User: The target is a gamma-glutamylcyclotransferase family protein from Verrucomicrobiales.

Target sequence: MMSDLLFVYGALRKGASNNWRMEGACCLGSAEVLGILVKIDWYPGLVLKGDTRVKGEVYEVGADLLKKLDKFEGIGSQDEVEAEYHRIRIDVSLREEPTKAWVYEWLKGIEDYEVVHSGDWLSAMESDA

Starting minibinder: KPTLEEFLKFSEAELKKYPAFLSRRMLDNILDIQAEVAERRRGVEEATGDADKAAAEARLEQILGAARWYQENGWLPQ

All structures and binding effects here are computed, not measured.

The first trial is D32W/Y70V. Binder D32, in helix 3, touches target W20 and salt-bridges R21; binder Y70, in helix 4, hydrogen-bonds target S17 and N18 and touches W42. What happens?

Advisor: Predicted affinity is much lower, and no reliable pose emerges. Losing either the charge pair or the ring could be responsible.

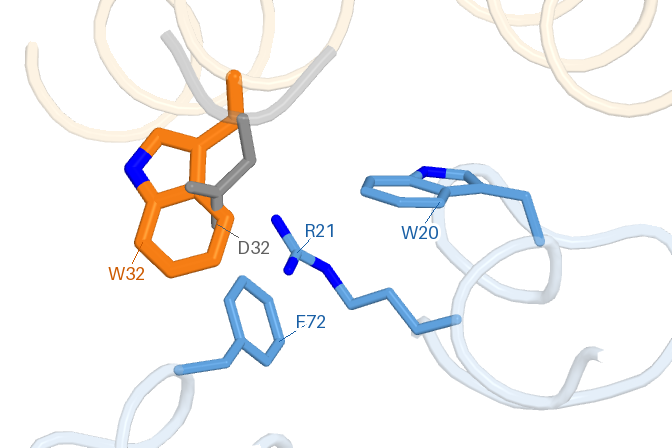
D32W (old side chain gray, new orange) with target W20, R21 and F72 (blue). Here and below, any dashes link polar atoms that lie close in one sampled model; some don't hold up in repeat predictions, and the text doesn't count them.

User: And R25N/N29Y/Q62N? In helix 3, R25 meets target W42, Y43, F72 and E73, while N29 hydrogen-bonds target N18 and R21. In helix 4, Q62 touches target W20.

Advisor: The predicted effect is negative. The pose is uncertain, but asparagine probably lacks arginine's reach, and tyrosine may crowd a polar site.

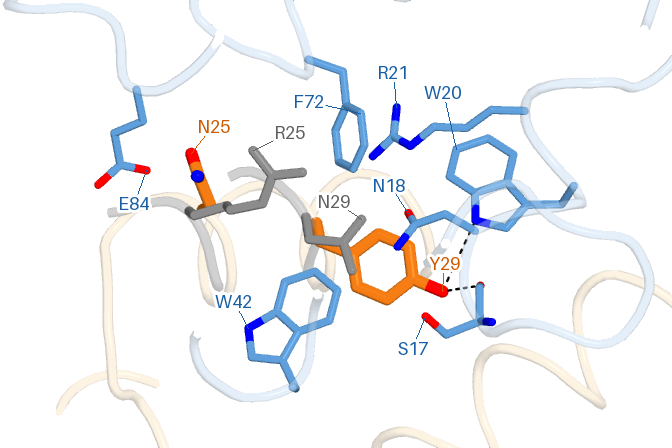
N29Y and R25N with target N18, R21, W42 and F72.

User: What about D32R alone, at the salt bridge to target R21?

Advisor: By the model, this design is far less likely to bind. It has no dependable pose; presumably repulsion between two arginines replaces the attraction.

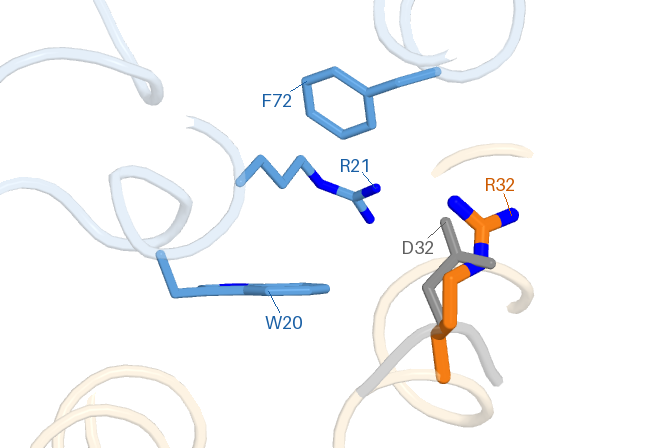
D32R with target W20, R21 and F72.

User: Next is I33T/R40G/Y70F. In helix 3, I33 touches target W20 and R40 salt-bridges target E23; Y70 hydrogen-bonds target S17 and N18.

Advisor: The combination is computed to be strongly unfavorable, with no trustworthy pose. Threonine is less hydrophobic, glycine removes a charge and may loosen the helix, and phenylalanine lacks the hydroxyl. Any could matter.

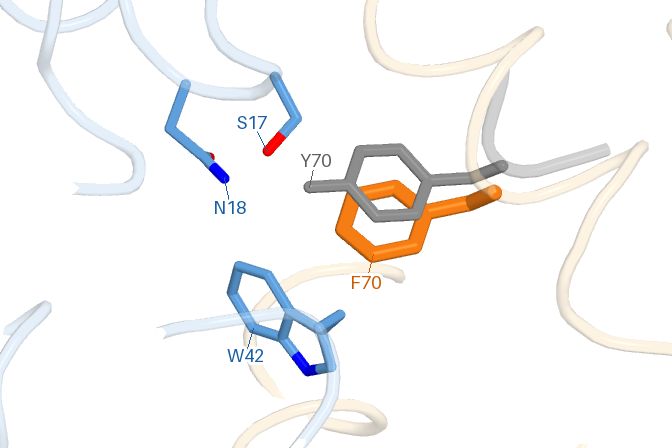
Y70F with target S17, N18 and W42.

User: And Y70F alone, removing that hydroxyl beside target S17 and N18?

Advisor: Predicted affinity is higher, and this becomes the parent. The ring still rests against target S17 and W42, so perhaps the hydrogen bonds do not repay the cost of burying a hydroxyl. This points to I33T, R40G or both in the previous loss.

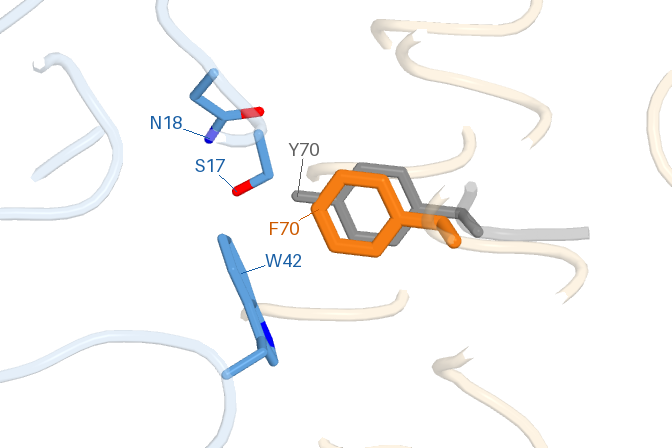
Y70F beside target S17, N18 and W42.

User: What does E6A/R24K do? These positions, in helices 1 and 3, lack steady target contacts.

Advisor: The modelled interface improves, and both mutations are kept. K24 grazes target V81, and binder W75 gains contact with target D41 and W42. The benefit may be indirect, and neither mutation can be singled out.

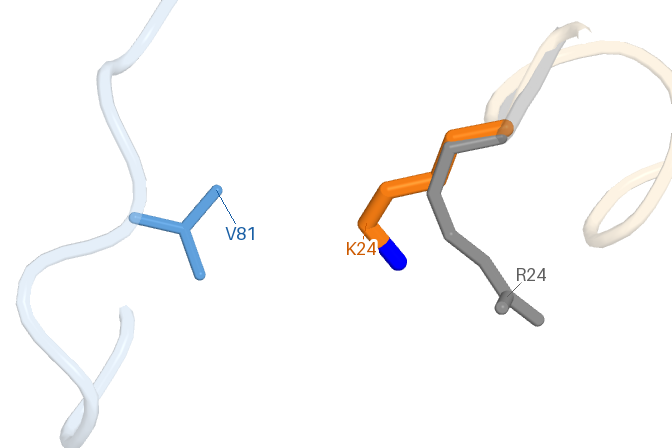
R24K with target V81.

User: Suppose F70Y restores the hydroxyl on the ring touching target S17 and W42?

Advisor: Predicted affinity is far lower. Y70 retains only target S17, and binder W75 loses its contacts, although binder R25 and W69 each gain an interaction. Again, the site seems to prefer a nonpolar ring.

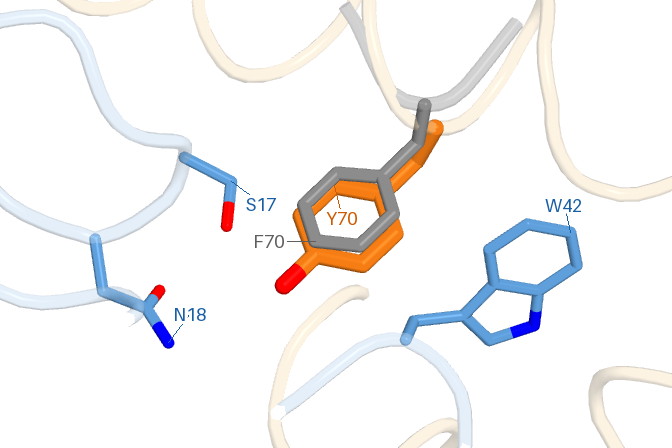
F70Y with target S17, N18 and W42.

User: How about D32A/I63V/N73Q? D32 pairs with target R21; in helix 4, I63 touches target W20 and N73 brushes target A129.

Advisor: The modelled interface deteriorates. V63 still reaches target W20, but A32 hardly touches the target and Q73 has no lasting contact. The missing salt bridge is a plausible cause.

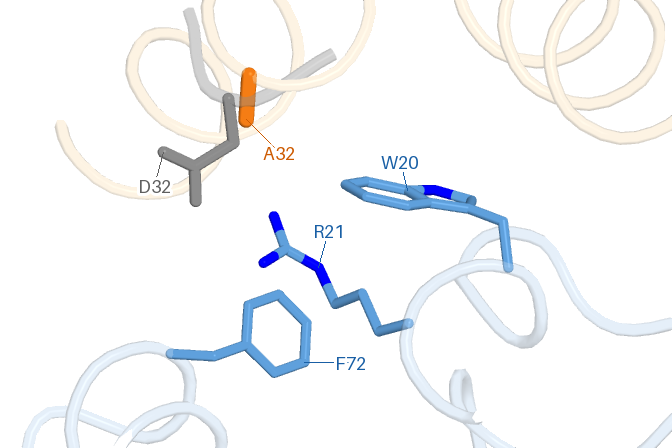
D32A with target W20, R21 and F72.

User: Then N29K/W69E/N73V? N29 hydrogen-bonds target N18 and R21, W69 in helix 4 lies against target S17 and M125, and N73 skims target A129.

Advisor: The predicted effect is strongly negative, with no credible pose. Lysine may repel target R21, while glutamate gives up a broad aromatic surface.

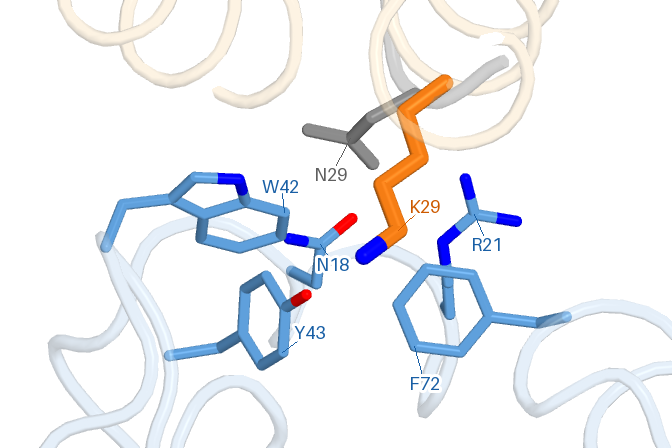
N29K with target N18, R21, W42 and F72.

User: What of R25F/I33V/R40D? R25 and R40 salt-bridge target E73 and E23 respectively, and I33 touches target W20.

Advisor: Binding is much less likely, by the model. V33 keeps its contact, but F25 meets only target Y43 and D40 disengages. Losing both positive partners for the target's glutamates probably hurts.

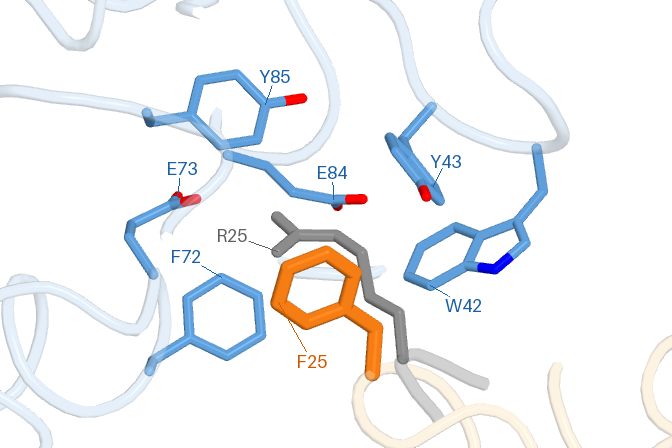
R25F with target W42, Y43, F72 and E73.

User: And R25K/D52E/W75L? R25 spans the target's aromatics and E73. In helix 4, D52 has no steady contact, while W75 touches target D41 and W42.

Advisor: Predicted affinity is essentially unchanged, so the parent stays. K25 preserves arginine's contacts, suggesting that a long cation suffices. E52 and L75 hold no contacts, though binder W69 now reaches target W42, perhaps compensating.

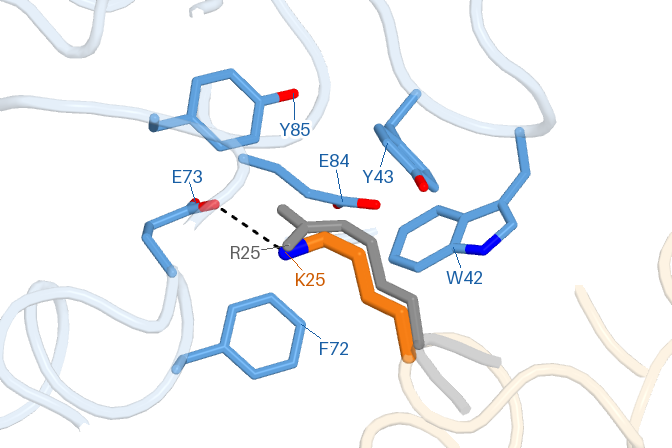
R25K with target W42, Y43, F72 and E73.

User: L4F changes a helix 1 residue with no steady target contact. What follows?

Advisor: It is computed to be highly unfavorable. F4 also stays off the target, yet binder W75 loses target D41 and W42. Contacts alone don't explain so large a drop; the ring might disturb the binder's fold.

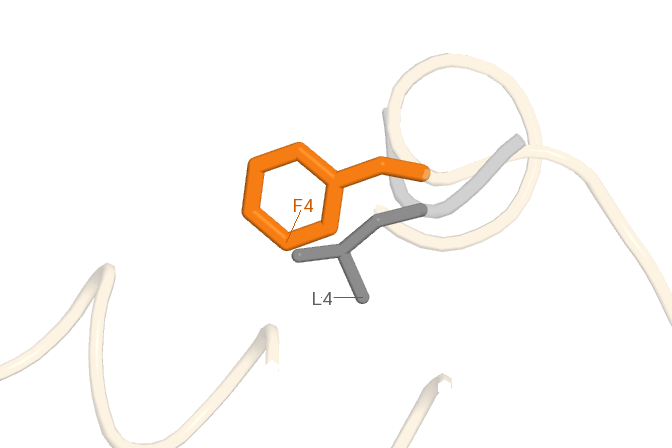
L4F, with no target residue near enough to draw.

User: Next comes Q71Y/W75Y/P77R. Q71 in helix 4 and P77 in a loop lack steady contacts; W75 touches target D41 and W42.

Advisor: The predicted effect is positive, making this the parent. Y75 only grazes target W42, Y71 and R77 remain uninvolved, and binder W69 gains target W42. That shift also occurs in designs that fare no better, so the cause is unclear.

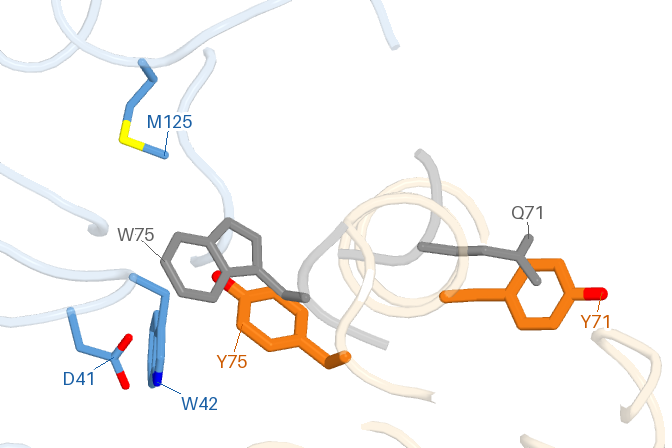
W75Y and Q71Y with target D41, W42 and M125.

User: What about L22Q/Q62E/G74F? Q62 touches target W20; loop residue L22 and G74 in helix 4 have no steady partners.

Advisor: This design is more likely to bind, by the model, and becomes the parent. F74 settles against target W42, E62 keeps target W20 despite the like charge of nearby E23, and Q22 makes no steady contact. Added aromatic packing is a plausible, though unisolated, reason.

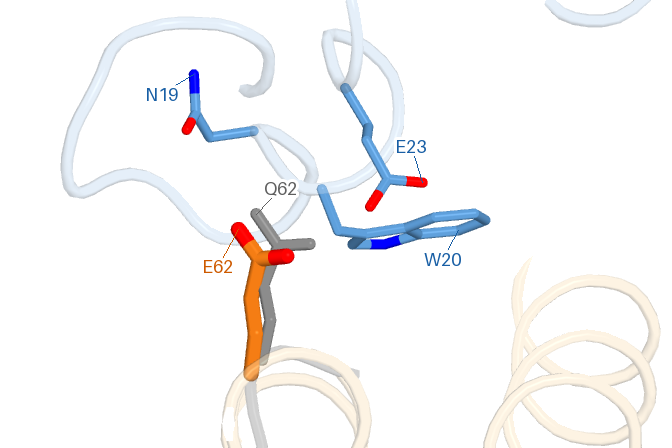
Q62E with target N19, W20 and E23.

User: And R25V/D32W/E36F, all in helix 3? R25 and D32 pair with target E73 and R21; E36 touches target W20 near E23.

Advisor: Predicted affinity is much lower, and the pose is unresolved. Removing those salt bridges probably outweighs any relief from repulsion near target E23.

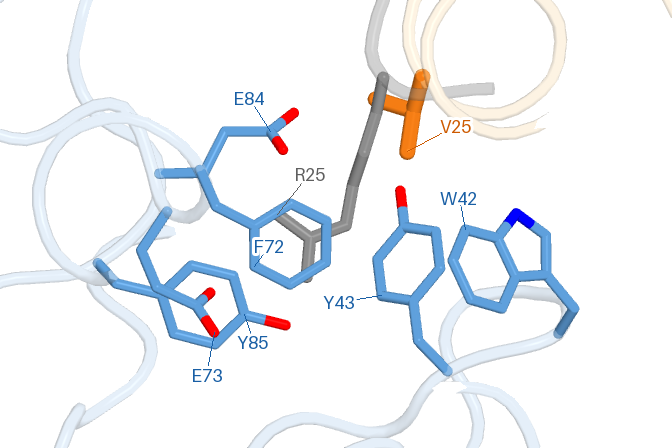
R25V with target W42, Y43, F72 and E73.

User: How does E36D/F70R/F74Y fare? E36 touches target W20, and both phenylalanines touch target W42.

Advisor: It is computed to be very unfavorable, leaving no reliable pose. Burying arginine where a nonpolar ring fits may be costly, although the other mutations could contribute.

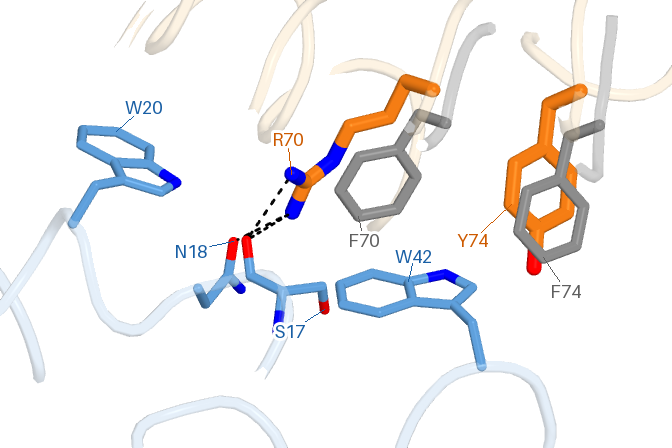
F70R and F74Y with target S17, N18, W20 and W42.

User: Consider N29L/E62S/W69S. N29 hydrogen-bonds target N18 and R21, E62 touches target W20, and W69 covers target S17, W42 and M125.

Advisor: The modelled interface deteriorates sharply. L29 keeps only target W42, and S69 loses contact. S62 hydrogen-bonds target E23, which loses its salt bridge to binder R59. The new bond apparently cannot replace the lost interactions.

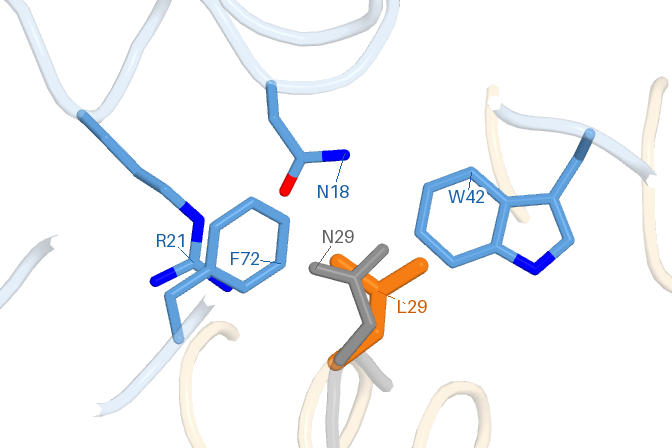
N29L with target N18, R21, W42 and F72.

User: And R25N/F70V/F74A? All three touch target W42, and R25 also pairs with target E73.

Advisor: The predicted effect is heavily negative. N25 touches target W42 and Y43 without the salt bridge, while V70 and A74 lose contact. These side chains are probably too short.

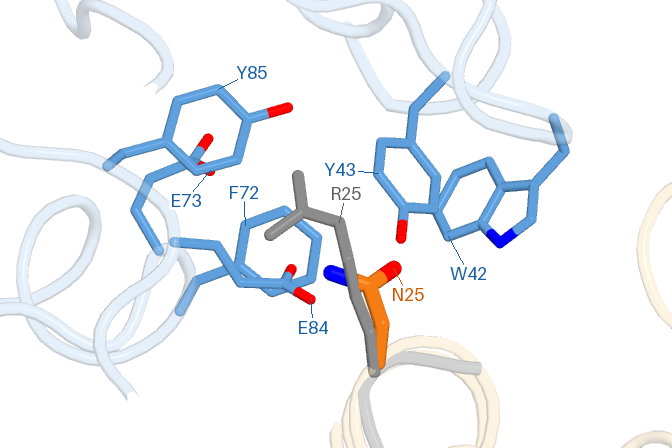
R25N with target W42, Y43, F72 and E73.

User: Which design is best overall, and what does this target want?

Advisor: The best carries E6A/L22Q/R24K/Q62E/Y70F/Q71Y/G74F/W75Y/P77R, with a confidently modelled interface and far higher predicted affinity than the start.

Final sequence: KPTLEAFLKFSEAELKKYPAFQSKRMLDNILDIQAEVAERRRGVEEATGDADKAAAEARLEEILGAARWFYENFYLRQ

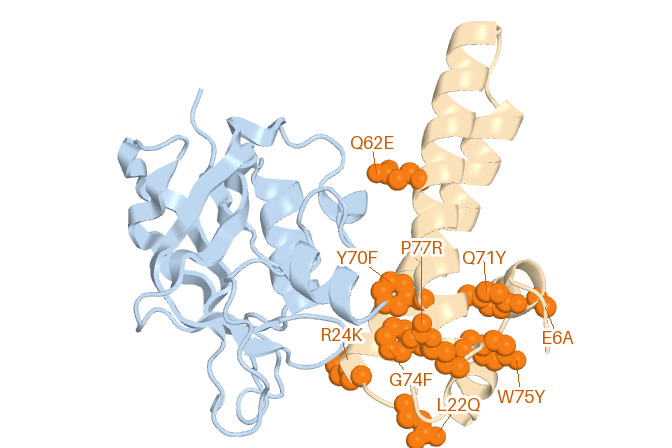
The final complex, with the target pale blue, the binder pale orange and mutated side chains as orange spheres.

The predictions favor a binder whose helices 3 and 4 cover target W20 and W42 and pair with the surrounding charges. Around target W42, they favor binder M26 and the aromatics W69, F70 and F74. Against target W20, the binder places hydrophobic I33 and I63, along with E36 and E62.

The preferred polar partners are a long cation at binder position 25 for target E73, asparagine at 29 for target N18 and R21, aspartate at 32 for target R21, and arginines at 40 and 59 for target E23.

Single mutations argue against arginine at 32, tyrosine at 70 and phenylalanine at 4. Less directly, combined mutations suggest avoiding changes that shrink the aromatics at 69, 70 and 74, replace N29 or break the salt bridges.